Mutating an antibody Fv against FtsK

The starting design is an antibody Fv, made of a heavy chain (HC) and a light chain (LC) variable domain, that sits across a largely helical surface of the cell division protein FtsK from Bacillales. All structures and binding effects described here are calculated, and none is measured.

Target: MKQEPAHHSSDELLEEVSYFVVHQGSASTSMIQRRYHIGYNRAARLMDMLEERGIVSEAVGTKPRHVLVSEESLEEIYGA

Starting design: VH: EVQLVESGGGLVQPGGSLRLSCAASGFTFSYFVMHWVRQAPGKGLEWVSAITGIKKNTYYADSVKGRFTISRDNSKNTLYLQMNSLRAEDTAVYYCARGFYGDPSSDDYGTVWGQGTLVTVSS VL: DIQMTQSPSSLSASVGDRVTITCQASQDIDDFLNWYQQKPGKAPKLLIYDASSLQTGVPSRFSGSGSGTDFTFTISSLQPEDIATYYCQQDDELPLTFGQGTKVEIK

Backbone model:
Amino acid sequence: MKQEPAHHSSDELLEEVSYFVVHQGSASTSMIQRRYHIGYNRAARLMDMLEERGIVSEAVGTKPRHVLVSEESLEEIYGA
Amino acid sequence: EVQLVESGGGLVQPGGSLRLSCAASGFTFSYFVMHWVRQAPGKGLEWVSAITGIKKNTYYADSVKGRFTISRDNSKNTLYLQMNSLRAEDTAVYYCARGFYGDPSSDDYGTVWGQGTLVTVSS
Amino acid sequence: DIQMTQSPSSLSASVGDRVTITCQASQDIDDFLNWYQQKPGKAPKLLIYDASSLQTGVPSRFSGSGSGTDFTFTISSLQPEDIATYYCQQDDELPLTFGQGTKVEIK
């Protein structure tokens, strides 16, 4: 039996948040928190996931992240 | 059982350095944002630093920025705090804490704190 | 930074009394507010998250309410084991900040 490290990709909000930040044109934990009514820790983890997938830029302190992809790119990633 | 155990506290002179460790067990460590929170004797709680699980992005309170460095080794399930240029006002019990949120769909729906390790900065 | 102001700093009450602690944020934090209990020599324990949600395993005599800037924590019937210091903590933005604490004692 194999153990899979699925924890990095297992948040039900990830796809929704991806589209949200692309439509907004920037990303911050505060934007995600207010939009989805979630605390800092979950929003920070979602932001890490977006960064890992190349959807948003690397962190520079707490400054808003740059969005690096288009909505069309997200449709290819999530198959919508 | 989920556990966090801090170590590395002690007595140090002003201007000195200490490295704190926090050993994590009973959960998938890389999944969580990890925090250091401190409490000066007889005082309230003060957030010190955070590090994200995947990208290891780091954040610091202004009072420690430039002097403290948070890090983690996900392969060893260990969180660290390197404290340099220590001052008397850094005297506190230092807690490591797993991210503050509830998510009933996973094992992370509660906040977990260690027992704390005492750092005393005194001449 | 978001400042959290708790009131009162301390209180004494009898077993069975209703205890109320308030917390005020210096800016709107929606409902991103947690309440912790800390007993001497122990780490803090989460009781309430998101202003009003009871953490698993926490007795129902504990409750929280509020949103925006004004929050209330209530113990409906104080028990001897509830002697502790209680902290609010905002979870809206970094730096995460705590109220100064409210020490609860039995008369």

Numbering runs sequentially along each chain rather than by an antibody scheme. Binder residues are marked HC or LC, and unmarked residues belong to FtsK. CDR-H2 lies along the helix bearing Asp48, Glu51 and Glu52 and reaches the loop around Ala59. CDR-H1 and CDR-H3 meet Asn41, Arg42 and Arg45, while the LC loops cover Gln33, Arg34, His37 and Tyr40. Each trial mutates the template, the best design so far, and is compared with it.

Trial 1. Mutating HC lysine 55 to isoleucine, LC phenylalanine 32 to isoleucine and LC aspartate 92 to serine is predicted to impair binding. HC Ile55 keeps the lysine's contacts but brings no positive charge to an acidic patch. Both LC positions lose Arg34, including the salt bridge from LC Asp92. Either effect could contribute, and the starting design remains the template.

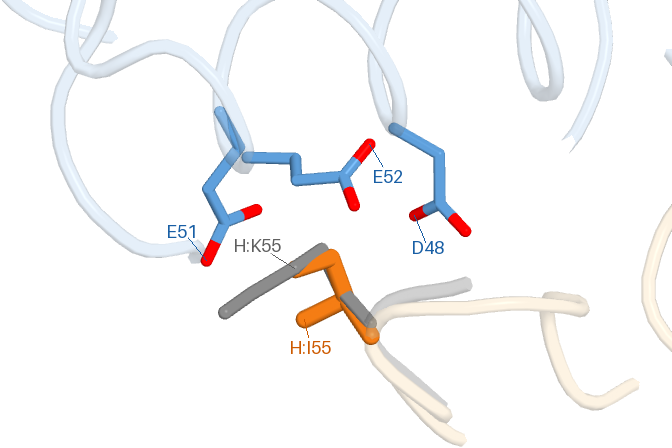
HC lysine 55 to isoleucine beside Asp48, Glu51 and Glu52, with the old side chain gray, the new one orange and target residues blue. The close-ups each come from a single predicted structure, whose polar contacts are dashed; the text counts only contacts that most of the models share.

Trial 2. The calculation strongly disfavors HC tyrosine 31 to isoleucine, HC asparagine 57 to glutamine and HC phenylalanine 100 to asparagine together. HC Ile31 keeps Arg45 but loses His7, the longer HC Gln57 gives up hydrogen bonds to Asp48 and Glu51, and HC Asn100 only grazes the target. The binder also shifts, so no single cause can be assigned.

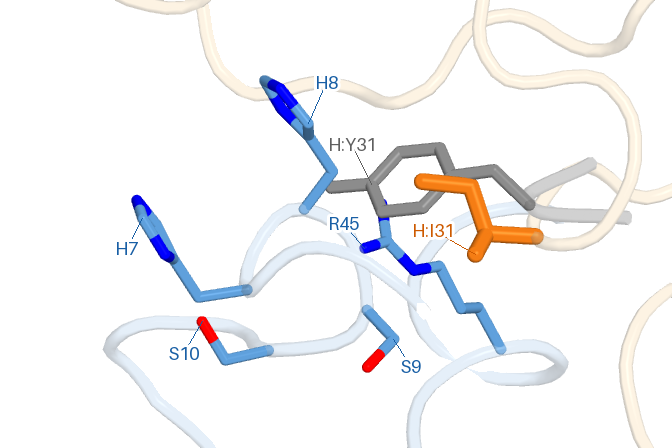
HC tyrosine 31 to isoleucine, with His7 to Ser10 and Arg45.

Trial 3. HC asparagine 57 to tyrosine, alone, is predicted to weaken binding greatly. The tyrosine still bonds to Glu51 and touches Ala59, but the bond to Asp48 disappears, as do contacts from HC Ile54 to His8 and HC Lys55 to Glu52. The large ring probably unsettles the seating of CDR-H2.

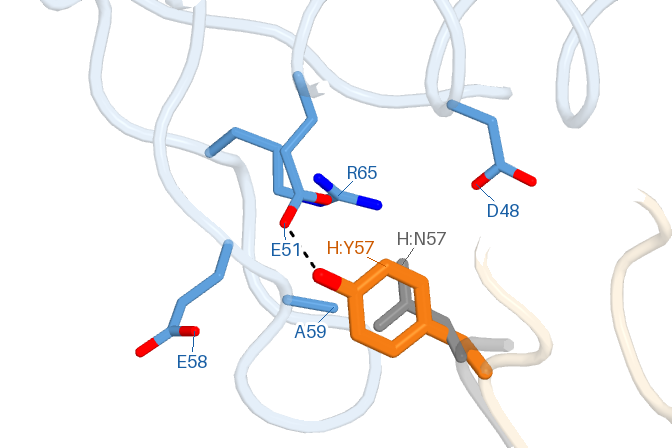
HC asparagine 57 to tyrosine, with Asp48, Glu51, Glu58, Ala59 and Arg65.

Trial 4. HC tyrosine 31 to aspartate is predicted to improve binding. Where the CDR-H1 tyrosine rested against His7 and Arg45, the aspartate forms a salt bridge and a backbone hydrogen bond with Arg45. Charge pairing apparently outweighs the lost ring and a lost bond from LC Asp31 to His37. This design becomes the template.

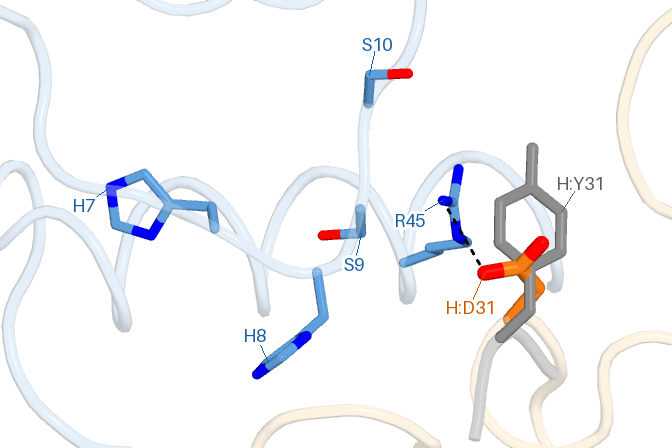
HC tyrosine 31 to aspartate, with His7 to Ser10 and Arg45.

Trial 5. Combining HC glycine 53 to asparagine, HC phenylalanine 100 to serine and LC aspartate 92 to tyrosine is computed to be highly unfavorable. HC Ser100 lacks the phenylalanine's backbone bond to Asn41. Yet HC Asn53 gains Arg45 and Asp48, and LC Tyr92 trades its salt bridge for contacts with Ser30, Gln33 and Arg34. The contacts do not explain so large a decline.

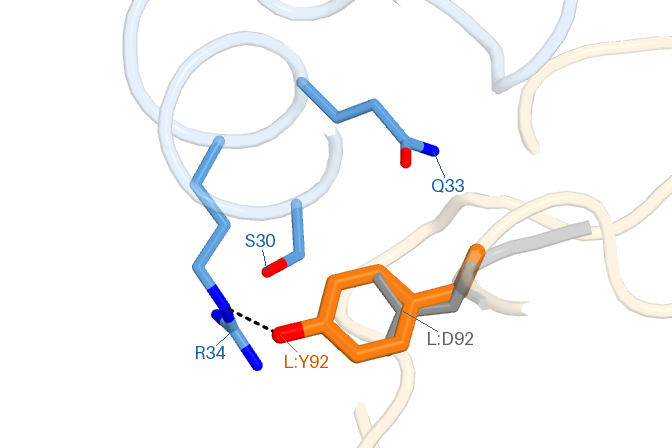
LC aspartate 92 to tyrosine, with Ser30, Gln33 and Arg34.

Trial 6. LC aspartate 92 to leucine is favored by the calculation. This CDR-L3 position gives up its salt bridge with Arg34 and instead nestles against Ser30, Gln33 and Arg34, whose longer side chains offer nonpolar carbon. LC Asp30 takes over the salt bridge, so the design probably gains packing without sacrificing charge pairing. The leucine is carried forward.

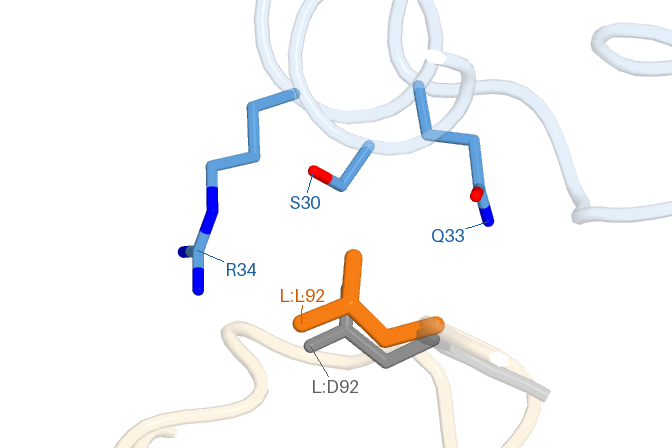
LC aspartate 92 to leucine, with Ser30, Gln33 and Arg34.

Trial 7. HC lysine 55 to isoleucine, HC asparagine 57 to histidine and HC phenylalanine 100 to asparagine are together predicted to be harmless, though the template stays. HC Ile55 preserves the lysine's contacts, and HC position 100 remains marginal. HC His57 keeps Glu51 and Ala59 without bonding to Asp48, much as tyrosine did, which suggests that bulk mattered more than that lost bond in trial 3.

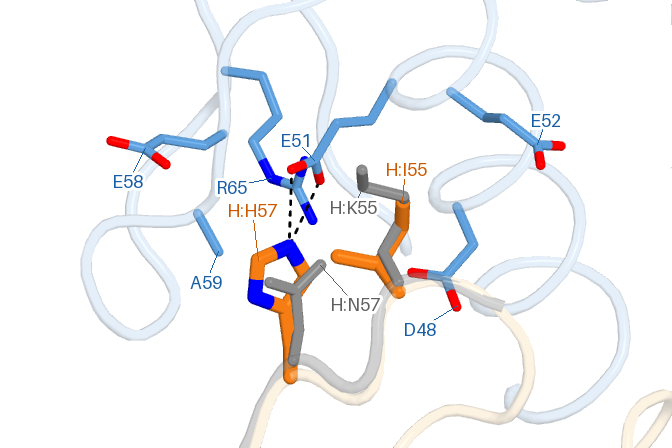
HC asparagine 57 to histidine and lysine 55 to isoleucine, with Asp48, Glu51, Glu52, Glu58, Ala59 and Arg65.

Trial 8. HC phenylalanine 100 to asparagine, HC tyrosine 101 to threonine and LC leucine 96 to phenylalanine are jointly predicted to strengthen binding. In CDR-H3, HC Asn100 turns a glancing contact into a backbone hydrogen bond with Asn41, while HC Thr101 lets go of Arg42. LC Phe96 reaches Tyr40, which the leucine did not, although HC His35 and LC Asp91 lose contact with it. Aromatic packing may help, but the effects cannot be separated. All three mutations enter the template.

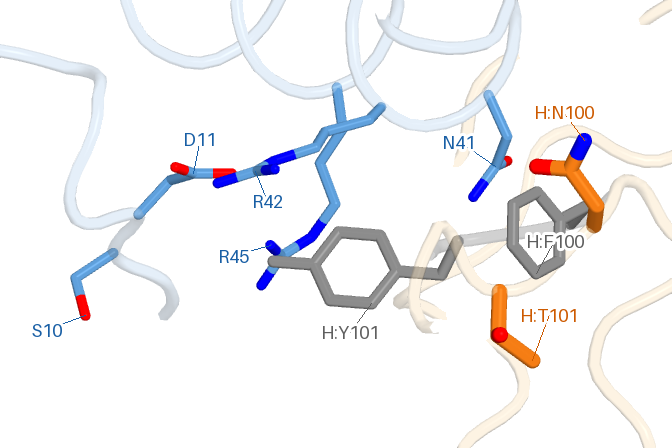
HC tyrosine 101 to threonine and phenylalanine 100 to asparagine, with Ser10, Asp11, Asn41, Arg42 and Arg45.

Trial 9. HC glycine 53 to arginine is predicted to be harmful. The glycine hardly met Asp48, whereas the arginine forms a salt bridge with it and lies against Arg45. However, HC Asp31 loses its bridge to Arg45, and HC Thr52 and HC Ile54 lose some packing. A long cation here seems to disturb more than it adds.

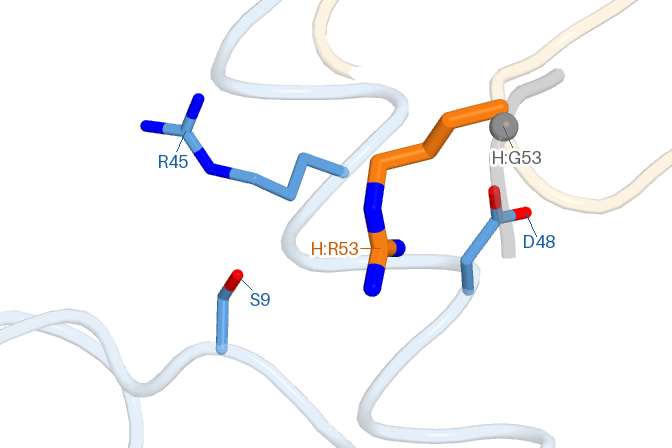
HC glycine 53 to arginine, with Ser9, Arg45 and Asp48.

Trial 10. HC valine 33 to tyrosine, HC threonine 52 to isoleucine and LC aspartate 30 to phenylalanine are predicted to impair binding severely. The variant cannot be placed reliably on FtsK, so its contacts are unknown. The mutations enlarge a side chain beside Tyr40 and Asn41, remove a hydroxyl at Asp48 and remove a charge paired with Arg34, any of which might be costly.

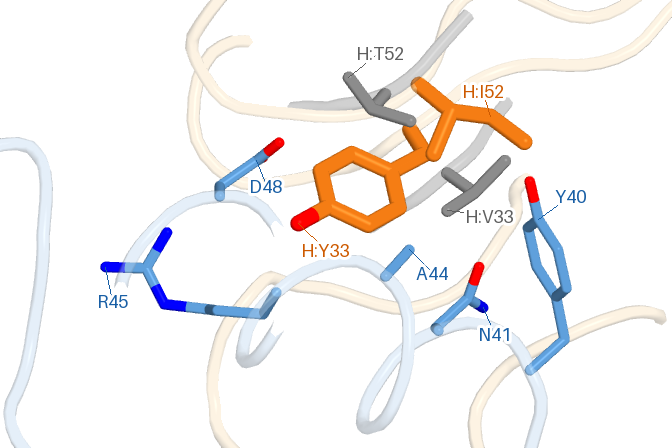
HC valine 33 to tyrosine and threonine 52 to isoleucine, with Tyr40, Asn41, Ala44, Arg45 and Asp48.

Trial 11. LC leucine 92 to phenylalanine leaves predicted binding about the same. The ring covers Ser30 and Arg34 but not Gln33, and LC Asp28 gains a salt bridge to Arg34 as LC Phe32 loses contact with it. Either hydrophobic residue appears to suit the site, and the template keeps leucine.

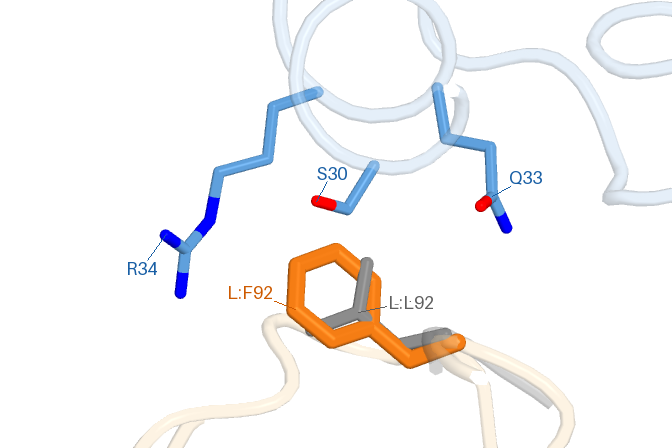
LC leucine 92 to phenylalanine, with Ser30, Gln33 and Arg34.

Trial 12. The set of HC isoleucine 54 to phenylalanine, HC asparagine 57 to threonine and LC aspartate 91 to lysine is heavily disfavored by the calculation. No dependable binding arrangement emerges. Crowding near Asp48 and Met49, loss of the asparagine's hydrogen bonds and a reversed charge beside Gln33 are all possible causes.

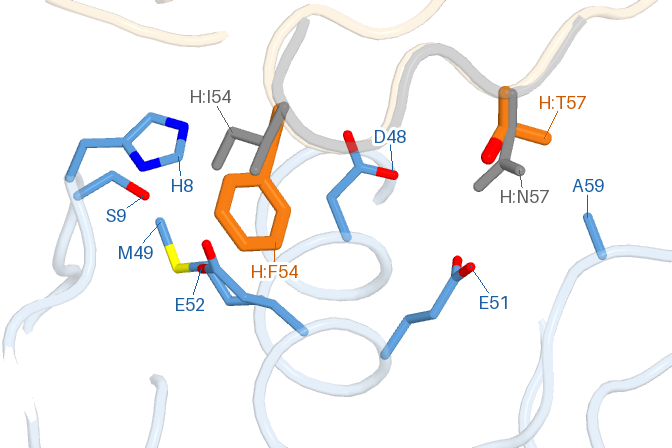
HC isoleucine 54 to phenylalanine and asparagine 57 to threonine, overlaid on the template's pose, with His8, Ser9, Asp48, Met49, Glu51, Glu52 and Ala59.

Trial 13. LC aspartate 31 to glycine is computed to be neutral. This CDR-L1 position loses both its hydrogen bond and its packing with His37, so that loop contact probably contributes little. The template is unchanged.

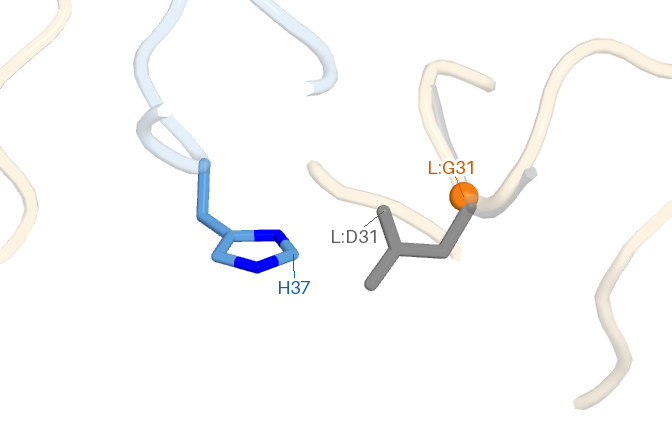
LC aspartate 31 to glycine, with His37.

Trial 14. HC valine 33 to threonine makes no appreciable difference to predicted binding and is not adopted. Threonine has nearly the shape of valine and retains the Tyr40 contact and the backbone bond to Asn41, while neighboring HC Phe32 takes over the packing against Asn41. Shape appears to matter more here than polarity.

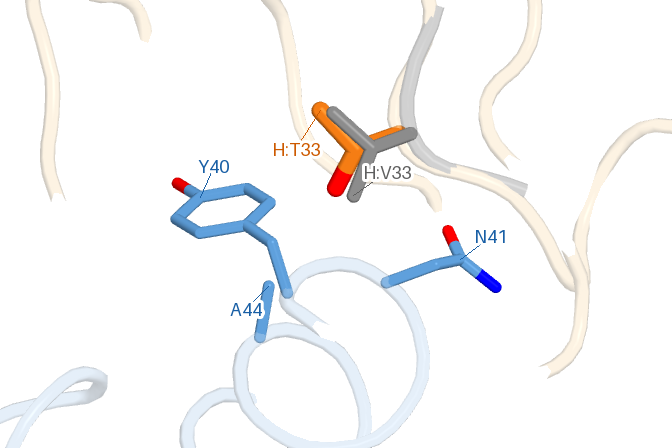
HC valine 33 to threonine, with Tyr40, Asn41 and Ala44.

Trial 15. HC threonine 52 to leucine is predicted to weaken binding sharply. Leucine touches Ala44 and Asp48 but cannot replace the threonine's hydrogen bond to Asp48, and the backbone bonds from HC Ile54 and HC Lys55 to that residue vanish too. The small hydroxyl side chain probably organizes the loop's whole grip on the aspartate.

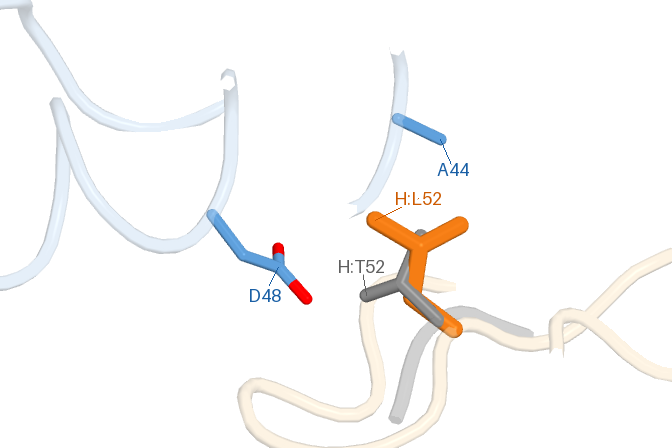
HC threonine 52 to leucine, with Ala44 and Asp48.

Trial 16. LC phenylalanine 32 to aspartate is predicted to be harmless but no improvement, so the template stands. The ring lay against Gln33, Arg34 and His37, whereas the aspartate only brushes Gln33, and LC Asp31 also loses His37. A new backbone bond from LC Leu92 to Gln33 may compensate, but the contacts do not fully explain the tolerance.

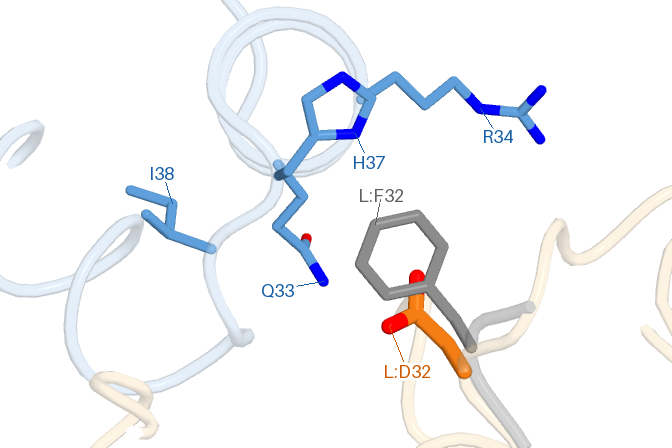
LC phenylalanine 32 to aspartate, with Gln33, Arg34, His37 and Ile38.

Trial 17. HC valine 33 to histidine, HC asparagine 57 to methionine and LC aspartate 91 to serine are together computed to be very unfavorable. HC His33 touches Ala44 in place of Tyr40, and HC Met57 bonds to neither Asp48 nor Glu51, while LC Ser91 keeps the backbone bond to Gln33. HC Asp31 also loses its bridge to Arg45, and HC Ile54 releases Asp48. The damage seems to lie on the HC side.

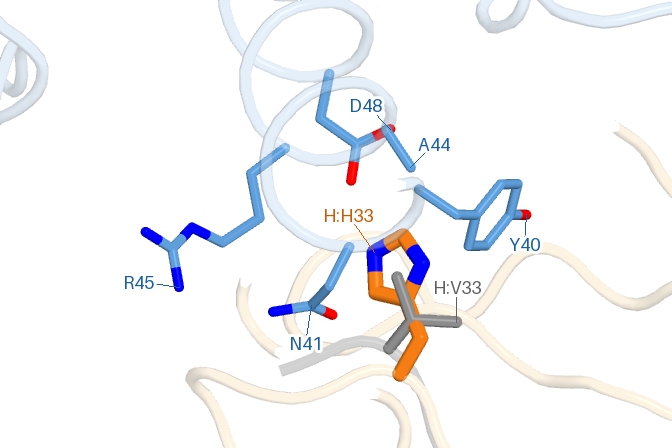
HC valine 33 to histidine, with Tyr40, Asn41, Ala44, Arg45 and Asp48.

Trial 18. With HC isoleucine 54 to leucine, predicted binding is essentially unchanged. Leucine loses His8 but keeps the Asp48 and Met49 contacts, including the backbone bond, suggesting that either aliphatic shape fits. The isoleucine stays.

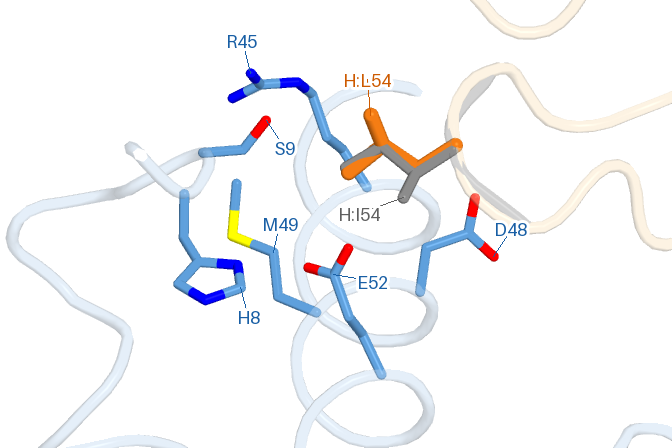
HC isoleucine 54 to leucine, with His8, Ser9, Arg45, Asp48, Met49 and Glu52.

The best design is the template from trial 8, carrying HC Asp31, HC Asn100, HC Thr101, LC Leu92 and LC Phe96. It is predicted to bind far better than the starting design, and its interface is modelled with confidence.

Final design: VH: EVQLVESGGGLVQPGGSLRLSCAASGFTFSDFVMHWVRQAPGKGLEWVSAITGIKKNTYYADSVKGRFTISRDNSKNTLYLQMNSLRAEDTAVYYCARGNTGDPSSDDYGTVWGQGTLVTVSS VL: DIQMTQSPSSLSASVGDRVTITCQASQDIDDFLNWYQQKPGKAPKLLIYDASSLQTGVPSRFSGSGSGTDFTFTISSLQPEDIATYYCQQDLELPFTFGQGTKVEIK

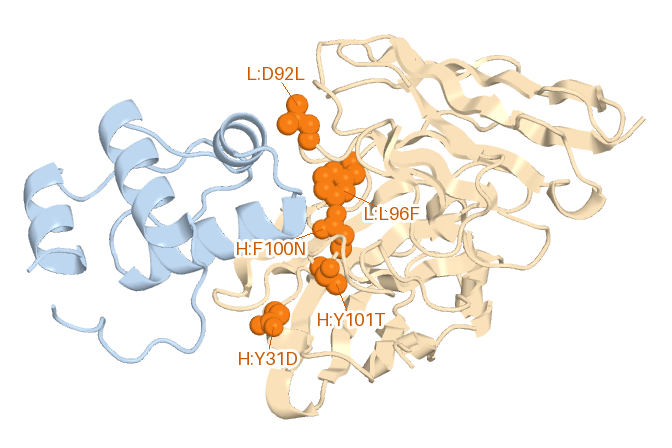
The final complex, with FtsK pale blue, the binder pale orange and side chains that differ from the start as orange spheres.

The predictions favor a binder that holds Asp48 and Glu51 with a compact CDR-H2: a small hydrogen-bonding side chain at HC 52, glycine at HC 53, an aliphatic residue at HC 54 and asparagine, or perhaps histidine, at HC 57. They favor an acid at HC 31 opposite Arg45, and a hydrophobic residue at LC 92 against Ser30 and Arg34, with LC Asp30 supplying the countercharge. Around Tyr40 and Asn41, they support a small branched residue at HC 33 and, as a group, HC Asn100, HC Thr101 and LC Phe96. LC 31 and LC 32 appear permissive. The changes to avoid are leucine at HC 52, arginine at HC 53 and tyrosine at HC 57, each of which adds bulk to CDR-H2 and costs its neighbors contacts in the model.